Editing a nanobody against a HutD family protein

The target, a HutD family protein from Caballeronia hypogeia: MQIASIPCERWKNGGGTTRVLASSGDDWRVSLAEVEAHGPYSSFDGQMRTSMIVRGNGVTLRDGERLVTLAPFEVVSYDGATPWRATLVNGPVSSLNVMSRTERYRVHMSVLSSAVSIEAPCTAIVVAFDEGHFAVHDVRSPLRVTPPIENRSDQLCVLITIRG

The starting nanobody: QVQLQESGGGLVQAGGSLRLSCVASGRPVSELSTVWFRQAPGKERKFVAAIVLKKTAYAESVKGRFTISRDNAKNTVHLQMNSLKPEDTAVYYCHSRDITTNDEYWGKGTQVTVSS

Folding the sequences together gives this model.
């Protein structure tokens, strides 16, 4: 599927946009957000967030004394119910996110540089950022996934697995 | 099992250069994402530069002056810091995550002091 073909939804506060790449009802959602301004993130009771900044210089999330730093290319898991306020480090970011029901799913997000075998059962999402496409797999038997060009170190390809 | 050791810090005059090194043991650096952070006294830790595979990112305040690189043969990530300013004074931390497991590792930091 092409990322650009996914509808882009403007946030109510105008501070960014979101493309929902895949979802399973209220259980989990995989999205690509363009965070264009400082301001509040949405909060979702009973949800965890797992994020990677795939473009830009990062964002800092704050709630009182609590601080989460989302540096480029780092995978960070944090509470989705907290009303985080985002501060852009320097300019807009693209953020790959998984929201999932707390303690219901095991979410793993990683850079995919070569072929891997994925154990069933799970949902696997492969996002090829340089090629602008993604694939969603309902993994019911062992599956081998590869980046678009294996062992090409100047590409960014991300594998998400959701088990639960 | 993964350990990170920073080195290369010290005292330097403004306009000078330093090269920081982060030596990894236990895992090849090619299998890690690596981020340099810095923390001035009484301030929050701030992003400086990141590398995963060949993708790099820099804080705006260091673009054009700092270069992050990886030496797989020495299992080391470097931060070349040129045109140093007093505001670059901080403890610099190497932070890595395994690109497969997401396990995180921190170094103990190395002090950089830039005098005018």

The site combines target strands, including Ala71, Val76 and Val111, with loops at Pro72 to Val75 and around Ser153. Numbering runs sequentially along each chain, not by an antibody scheme. All structures and binding outcomes here are computed, not measured. Each variant is compared with its parent, the best design up to that point.

What does Ala50Phe/Thr100Leu do, in CDR2 and CDR3?

Prediction: It comes out behind, with no reliable pose. In the parent, Ala50 rests against target Phe73, and Thr100 has a backbone hydrogen bond with target His108. A ring at 50 may crowd the interface, but either edit could be responsible.

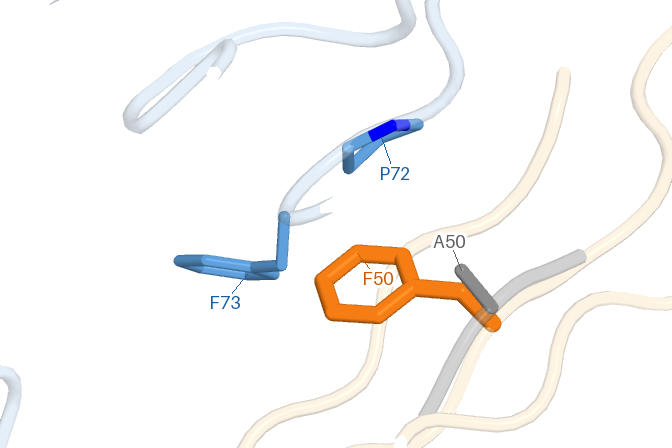
Ala50Phe near target Pro72 and Phe73, with the old side chain gray, the new one orange and target residues blue. In every panel, a dashed line is a polar contact in that particular model; the text counts only contacts that most of the models share.

How does Val52Tyr/Tyr58Arg fare, with both edits in CDR2?

Prediction: The parent stays ahead, and the variant cannot be placed with confidence. Val52 lies against target Phe73, while Tyr58 only grazes target Asn57. The effects of added bulk and added charge cannot be separated.

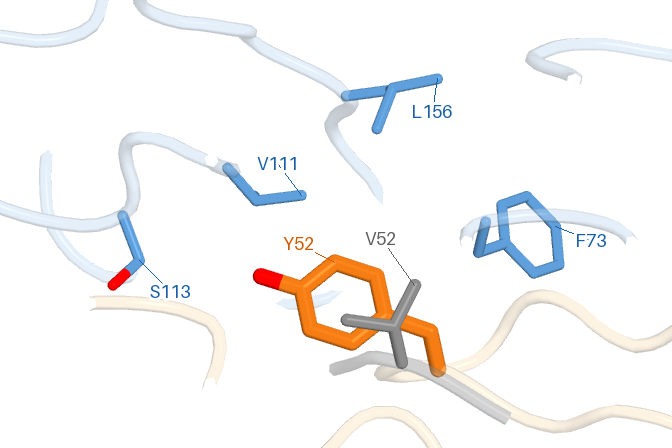
Val52Tyr with target Phe73, Val111, Ser113 and Leu156.

What about Arg97Tyr in CDR3?

Prediction: This falls behind, its pose uncertain. Arg97 lies along target Glu74 and hydrogen bonds to the backbone of target Val75. A rigid, neutral ring probably suits this acidic spot less than a flexible, positive side chain.

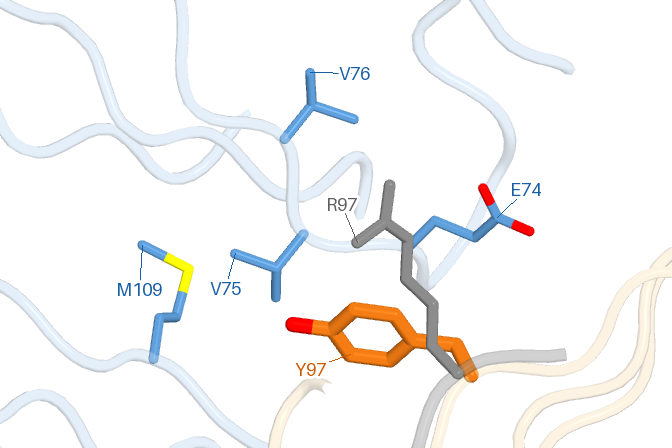
Arg97Tyr with target Glu74, Val75, Val76 and Met109.

How does Ala57Met in CDR2 compare?

Prediction: It trails the parent and finds no dependable pose. Ala57 sits against target Pro72, where there may be too little room for methionine.

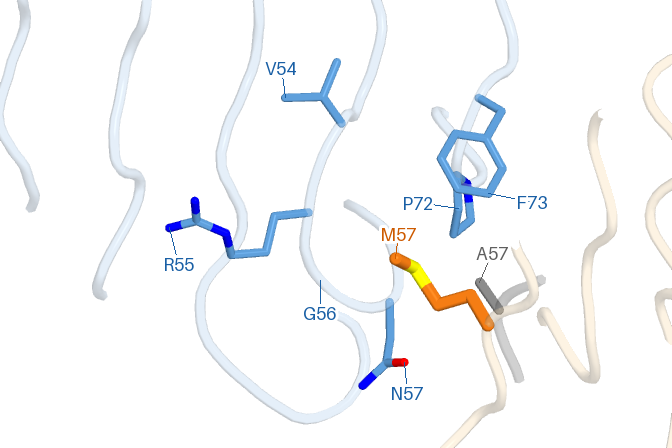
Ala57Met with target Asn57, Pro72 and Phe73.

What follows from Leu53Ala in CDR2?

Prediction: The variant comes out behind, with no clear placement. Leu53 contacts target Ser113 and Ser153. Alanine may give up that contact without offering these polar residues anything in return.

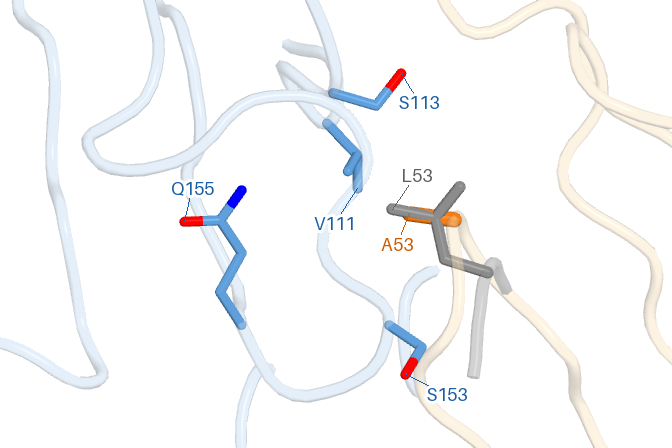
Leu53Ala with target Val111, Ser113, Ser153 and Gln155.

And Arg97Leu?

Prediction: It ranks below the parent and lacks a trustworthy pose. Like tyrosine, leucine removes the positive charge beside target Glu74. It also cannot hydrogen bond to the target's Val75 backbone through its side chain, so nonpolar bulk seems a poor substitute.

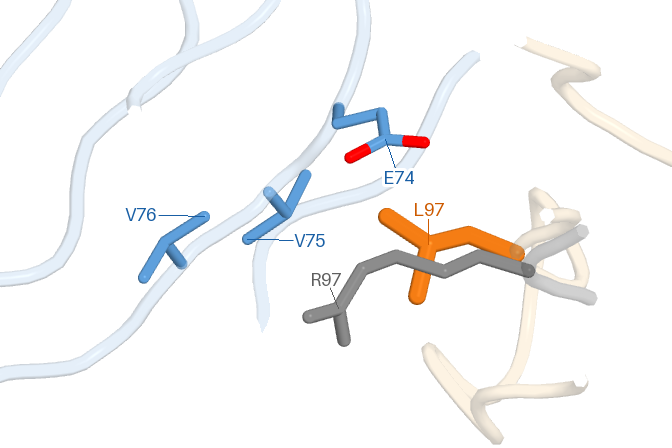
Arg97Leu with target Glu74, Val75 and Val76.

What happens with Val35Ala in CDR1?

Prediction: The parent comes out ahead, and the variant's docking is unresolved. Val35 nestles against target Ala71 and Glu74, and losing two methyl groups may leave a gap.

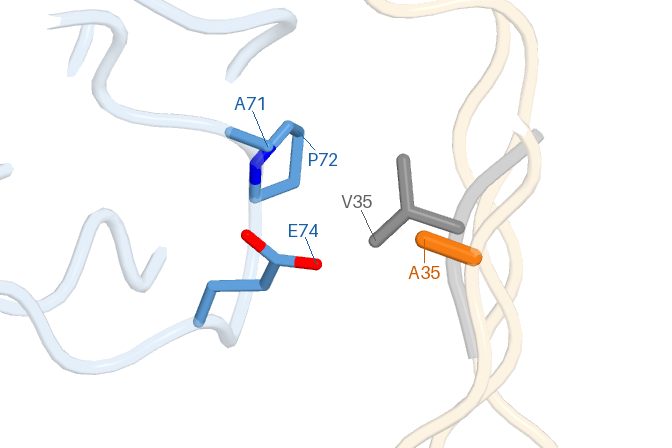
Val35Ala with target Ala71, Pro72 and Glu74.

Where does Leu53Asp land?

Prediction: It comes out far ahead and becomes the parent. Leucine's contacts with target Ser113 and Ser153 give way to a light touch on Val111 and Ser113, and the pose shifts. Binder Ser33 now meets and hydrogen bonds to target Glu74, and binder Ala57 reaches target Phe73. Binder Glu44 loses its salt bridge to target Arg62, and binder Lys54 leaves target Ser153.

The aspartate's own contacts do not explain the gain, which may come from the new seating. Since alanine falls behind here, simply removing leucine is apparently not enough.

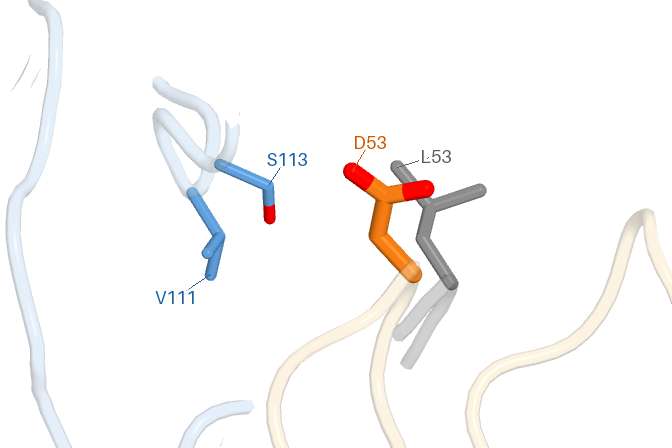
Leu53Asp with target Val111 and Ser113, the old binder laid onto the new pose.

What does Lys55Phe do in CDR2?

Prediction: It drops far behind, without a credible pose. Lys55 lies against target Val111 and Leu156 and hydrogen bonds to the target backbone at Ser153 and Gln155. Phenylalanine offers a nonpolar surface but no polar tip, which probably matters here.

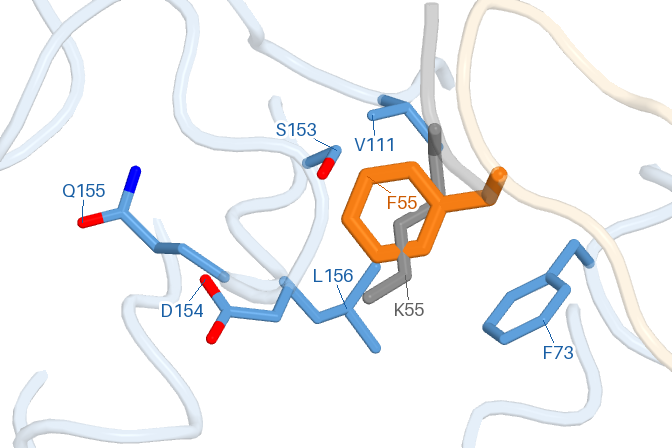
Lys55Phe with target Phe73, Val111, Ser153, Gln155 and Leu156.

How does Thr34Leu in CDR1 fare?

Prediction: This variant finishes behind. Thr34 just brushes target Glu74, and leucine makes no lasting contact. Binder Phe37 gains contact with target Thr69, but binder Glu104 loses its hydrogen bond to that residue, and the parent's salt bridge from Arg97 to target Glu74 disappears. The cost therefore looks indirect.

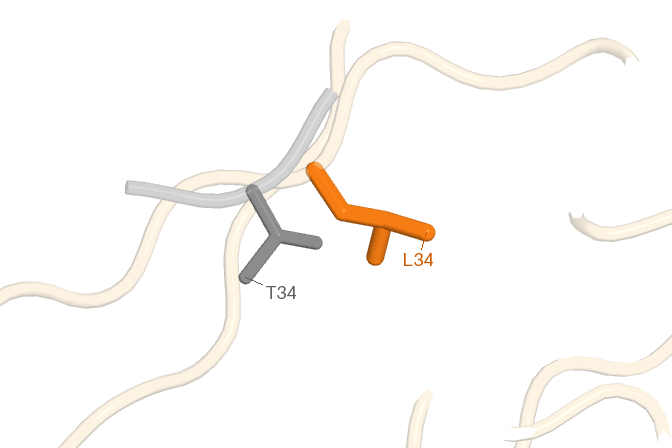
Thr34Leu, with no target residue close enough to be drawn.

What about Ala50Tyr?

Prediction: The variant lands far behind, and no pose is convincing. In this parent, Ala50 only skims target Pro72 and Phe73. Both variants with a ring at 50 lose ground, suggesting that this light contact does not mean there is room to fill.

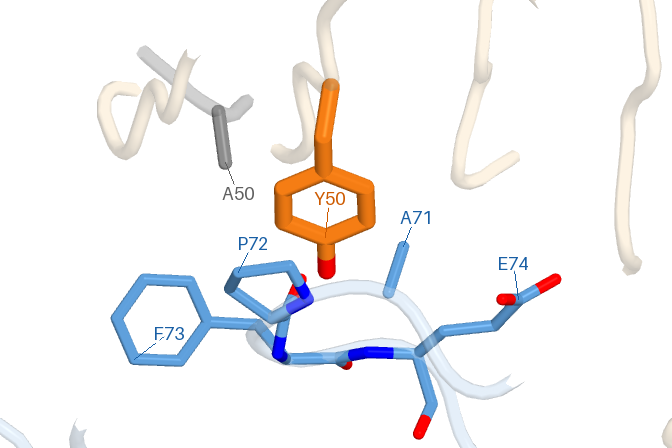
Ala50Tyr with target Ala71, Pro72, Phe73 and Glu74.

How does Ser33Val/Lys55Asn, in CDR1 and CDR2, compare?

Prediction: It comes out far behind, its placement in doubt. Valine lacks the hydroxyl with which Ser33 can bond to target Glu74. Asparagine is polar but may be too short to pass target Val111 and Leu156 and reach the backbone as lysine does. Either change could account for the loss.

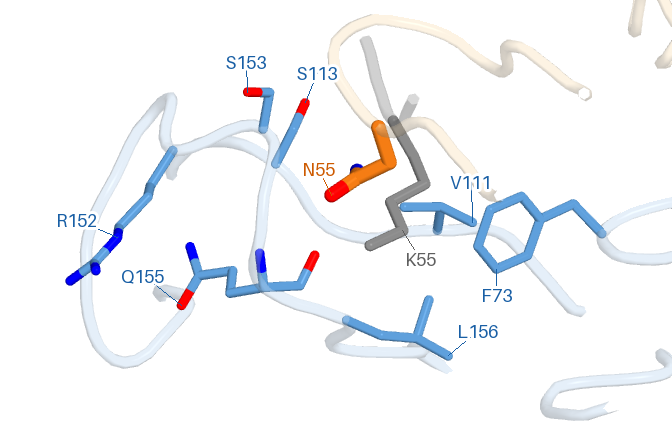
Lys55Asn with target Phe73, Val111, Ser153, Gln155 and Leu156.

What follows from Val35Pro?

Prediction: It falls behind the parent. Proline keeps valine's contacts with target Ala71 and Glu74, and binder Trp106 gains one with target Thr69, so the contacts do not explain the result. Proline may strain the binder's own backbone.

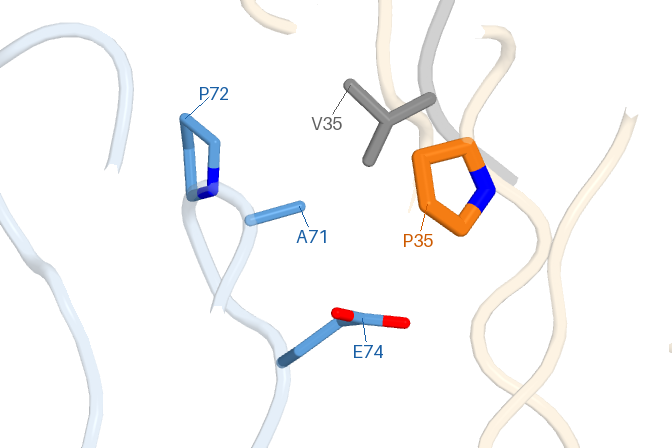
Val35Pro with target Ala71, Pro72 and Glu74.

And Val35Asn/Asn102Ser, in CDR1 and CDR3?

Prediction: The parent comes out far ahead. Asn35 hydrogen bonds to target Glu74 but gives up valine's close fit against Ala71 and Glu74. Ser102 loses asparagine's hydrogen bond to the backbone of target Ser77 and only grazes Val75, Val76 and Ser77. The new bond does not appear to offset these losses, though neither edit is isolated.

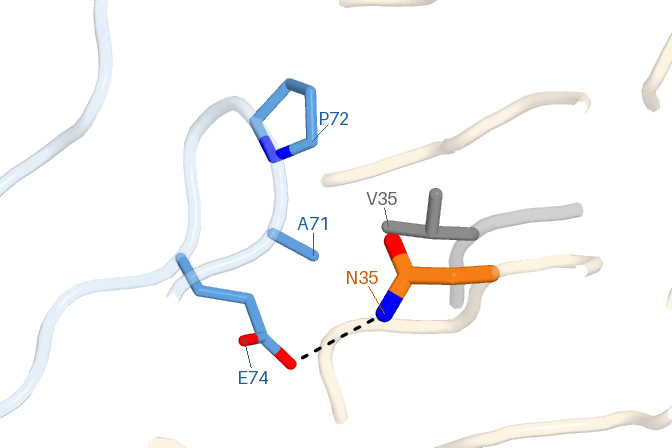
Val35Asn with target Ala71, Pro72 and Glu74.

What happens with Lys54Leu in CDR2?

Prediction: It comes out about level, and the parent is kept. Lys54 touches target Ser113 and hydrogen bonds to Asn151, whereas leucine spreads across Ser113, Asn151, Arg152 and Ser153 without that bond. The pose shifts, restoring binder Glu44's salt bridge to target Arg62 but costing binder Arg97 a hydrogen bond to the target's Thr69 backbone, among other exchanges. Gains and losses seem to cancel.

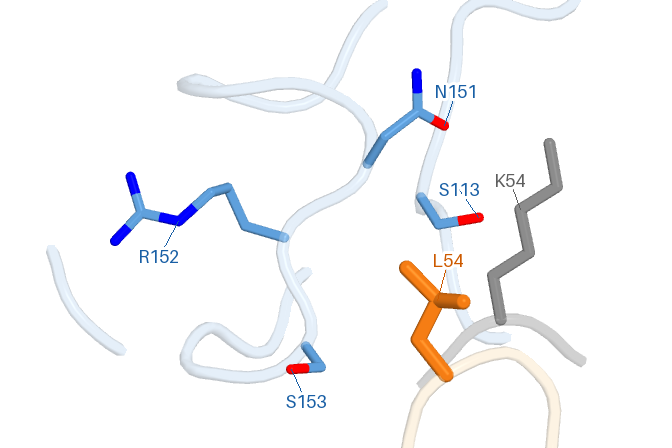
Lys54Leu with target Ser113, Asn151, Arg152 and Ser153.

Where does Ser96Asn in CDR3 land?

Prediction: The two designs roughly tie, so serine stays. Ser96 hardly meets target Glu74, and asparagine has no consistent contact, suggesting that this side chain contributes little.

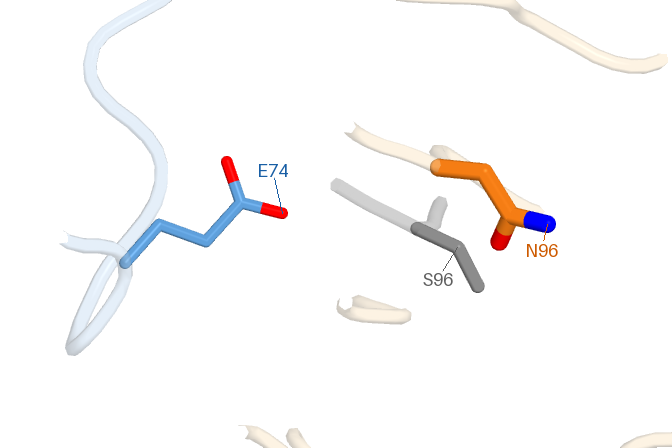
Ser96Asn with target Glu74.

What does Thr56Val/Asn102Tyr do, in CDR2 and CDR3?

Prediction: It comes out ahead, and both edits are carried forward. Position 56 exchanges a backbone-to-backbone hydrogen bond with target Ser153 for a faint contact with Phe73. Position 102 gives up its bond to the backbone of target Ser77, lies across Val75 and Ser77, and bonds to the backbone of Met109.

The pose shifts, bringing binder Phe37, Phe47 and Asp53 against target Thr69, Ala71 and Val111, respectively. Some contacts go, including binder Val35's with target Glu74. Tyrosine's broad ring and polar tip plausibly suit this surface, but neither edit can be credited alone.

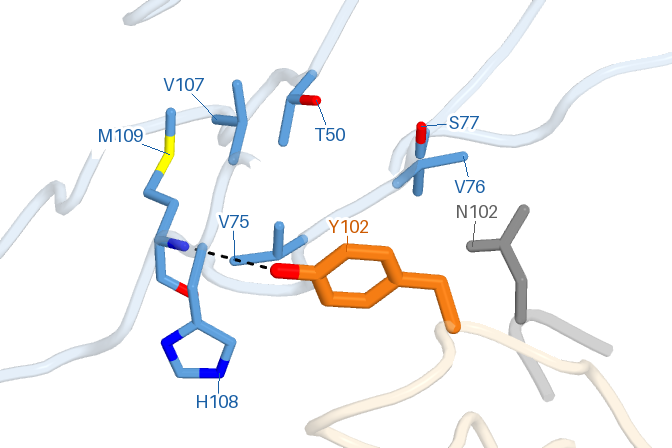
Asn102Tyr with target Val75, Val76, Ser77, His108 and Met109.

How does Lys55Leu/Arg97Phe fare?

Prediction: It ends up far behind, with no reliable docking. Lys55 runs past target Phe73, Val111 and Leu156 to bond with the backbone of Ser153 and Gln155. Arg97 contacts target Val76 and forms a salt bridge with Glu74. Both replacements remove a charged tip, and the loss fits earlier results at each position without being assignable to one.

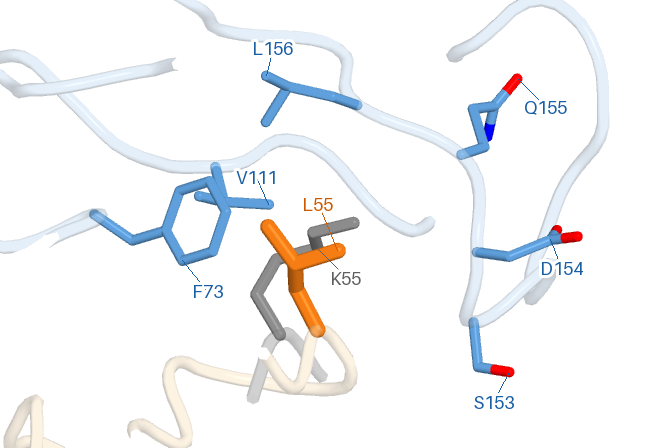
Lys55Leu with target Phe73, Val111, Ser153, Gln155 and Leu156.

The best design overall carries Leu53Asp/Thr56Val/Asn102Tyr. It comes out far ahead of the start in the prediction, with moderate confidence in its modelled interface.

Its sequence: QVQLQESGGGLVQAGGSLRLSCVASGRPVSELSTVWFRQAPGKERKFVAAIVDKKVAYAESVKGRFTISRDNAKNTVHLQMNSLKPEDTAVYYCHSRDITTYDEYWGKGTQVTVSS

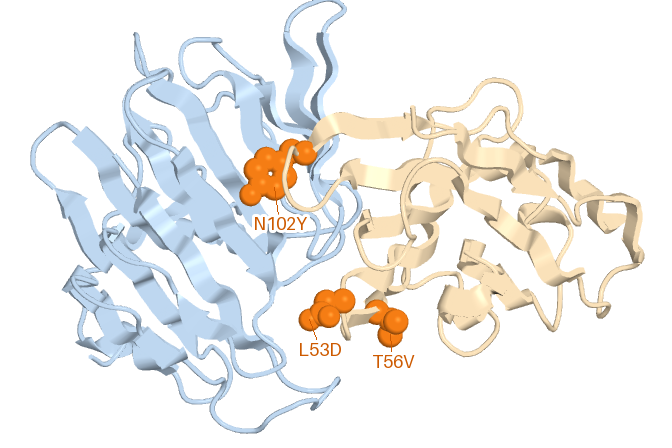
The final complex, with the target pale blue, the binder pale orange and the side chains that differ from the start as orange spheres.

The predictions favor a binder that surrounds target Glu74 with polar partners: Ser33, His95 and the positively charged Arg97. They favor lysine at 55, whose long stem covers nonpolar target residues while its tip can reach the backbone at Ser153 and Gln155. Against target Ala71, Pro72 and Phe73, the modelled fit uses compact binder residues, Val35, Ala50, Val52 and Ala57, alongside framework Phe47.

Aspartate is preferred at 53, where it hydrogen bonds to target Ser113 in the final model. Tyrosine at 102, covering target Val75 and Ser77, is favored as a pair with Val56. Positions 54 and 96 tolerate the one substitution tried at each. The predictions argue against bulk at 50 or 57, leucine at 34, alanine at 53, alanine or proline at 35, and uncharged replacements for Lys55 or Arg97.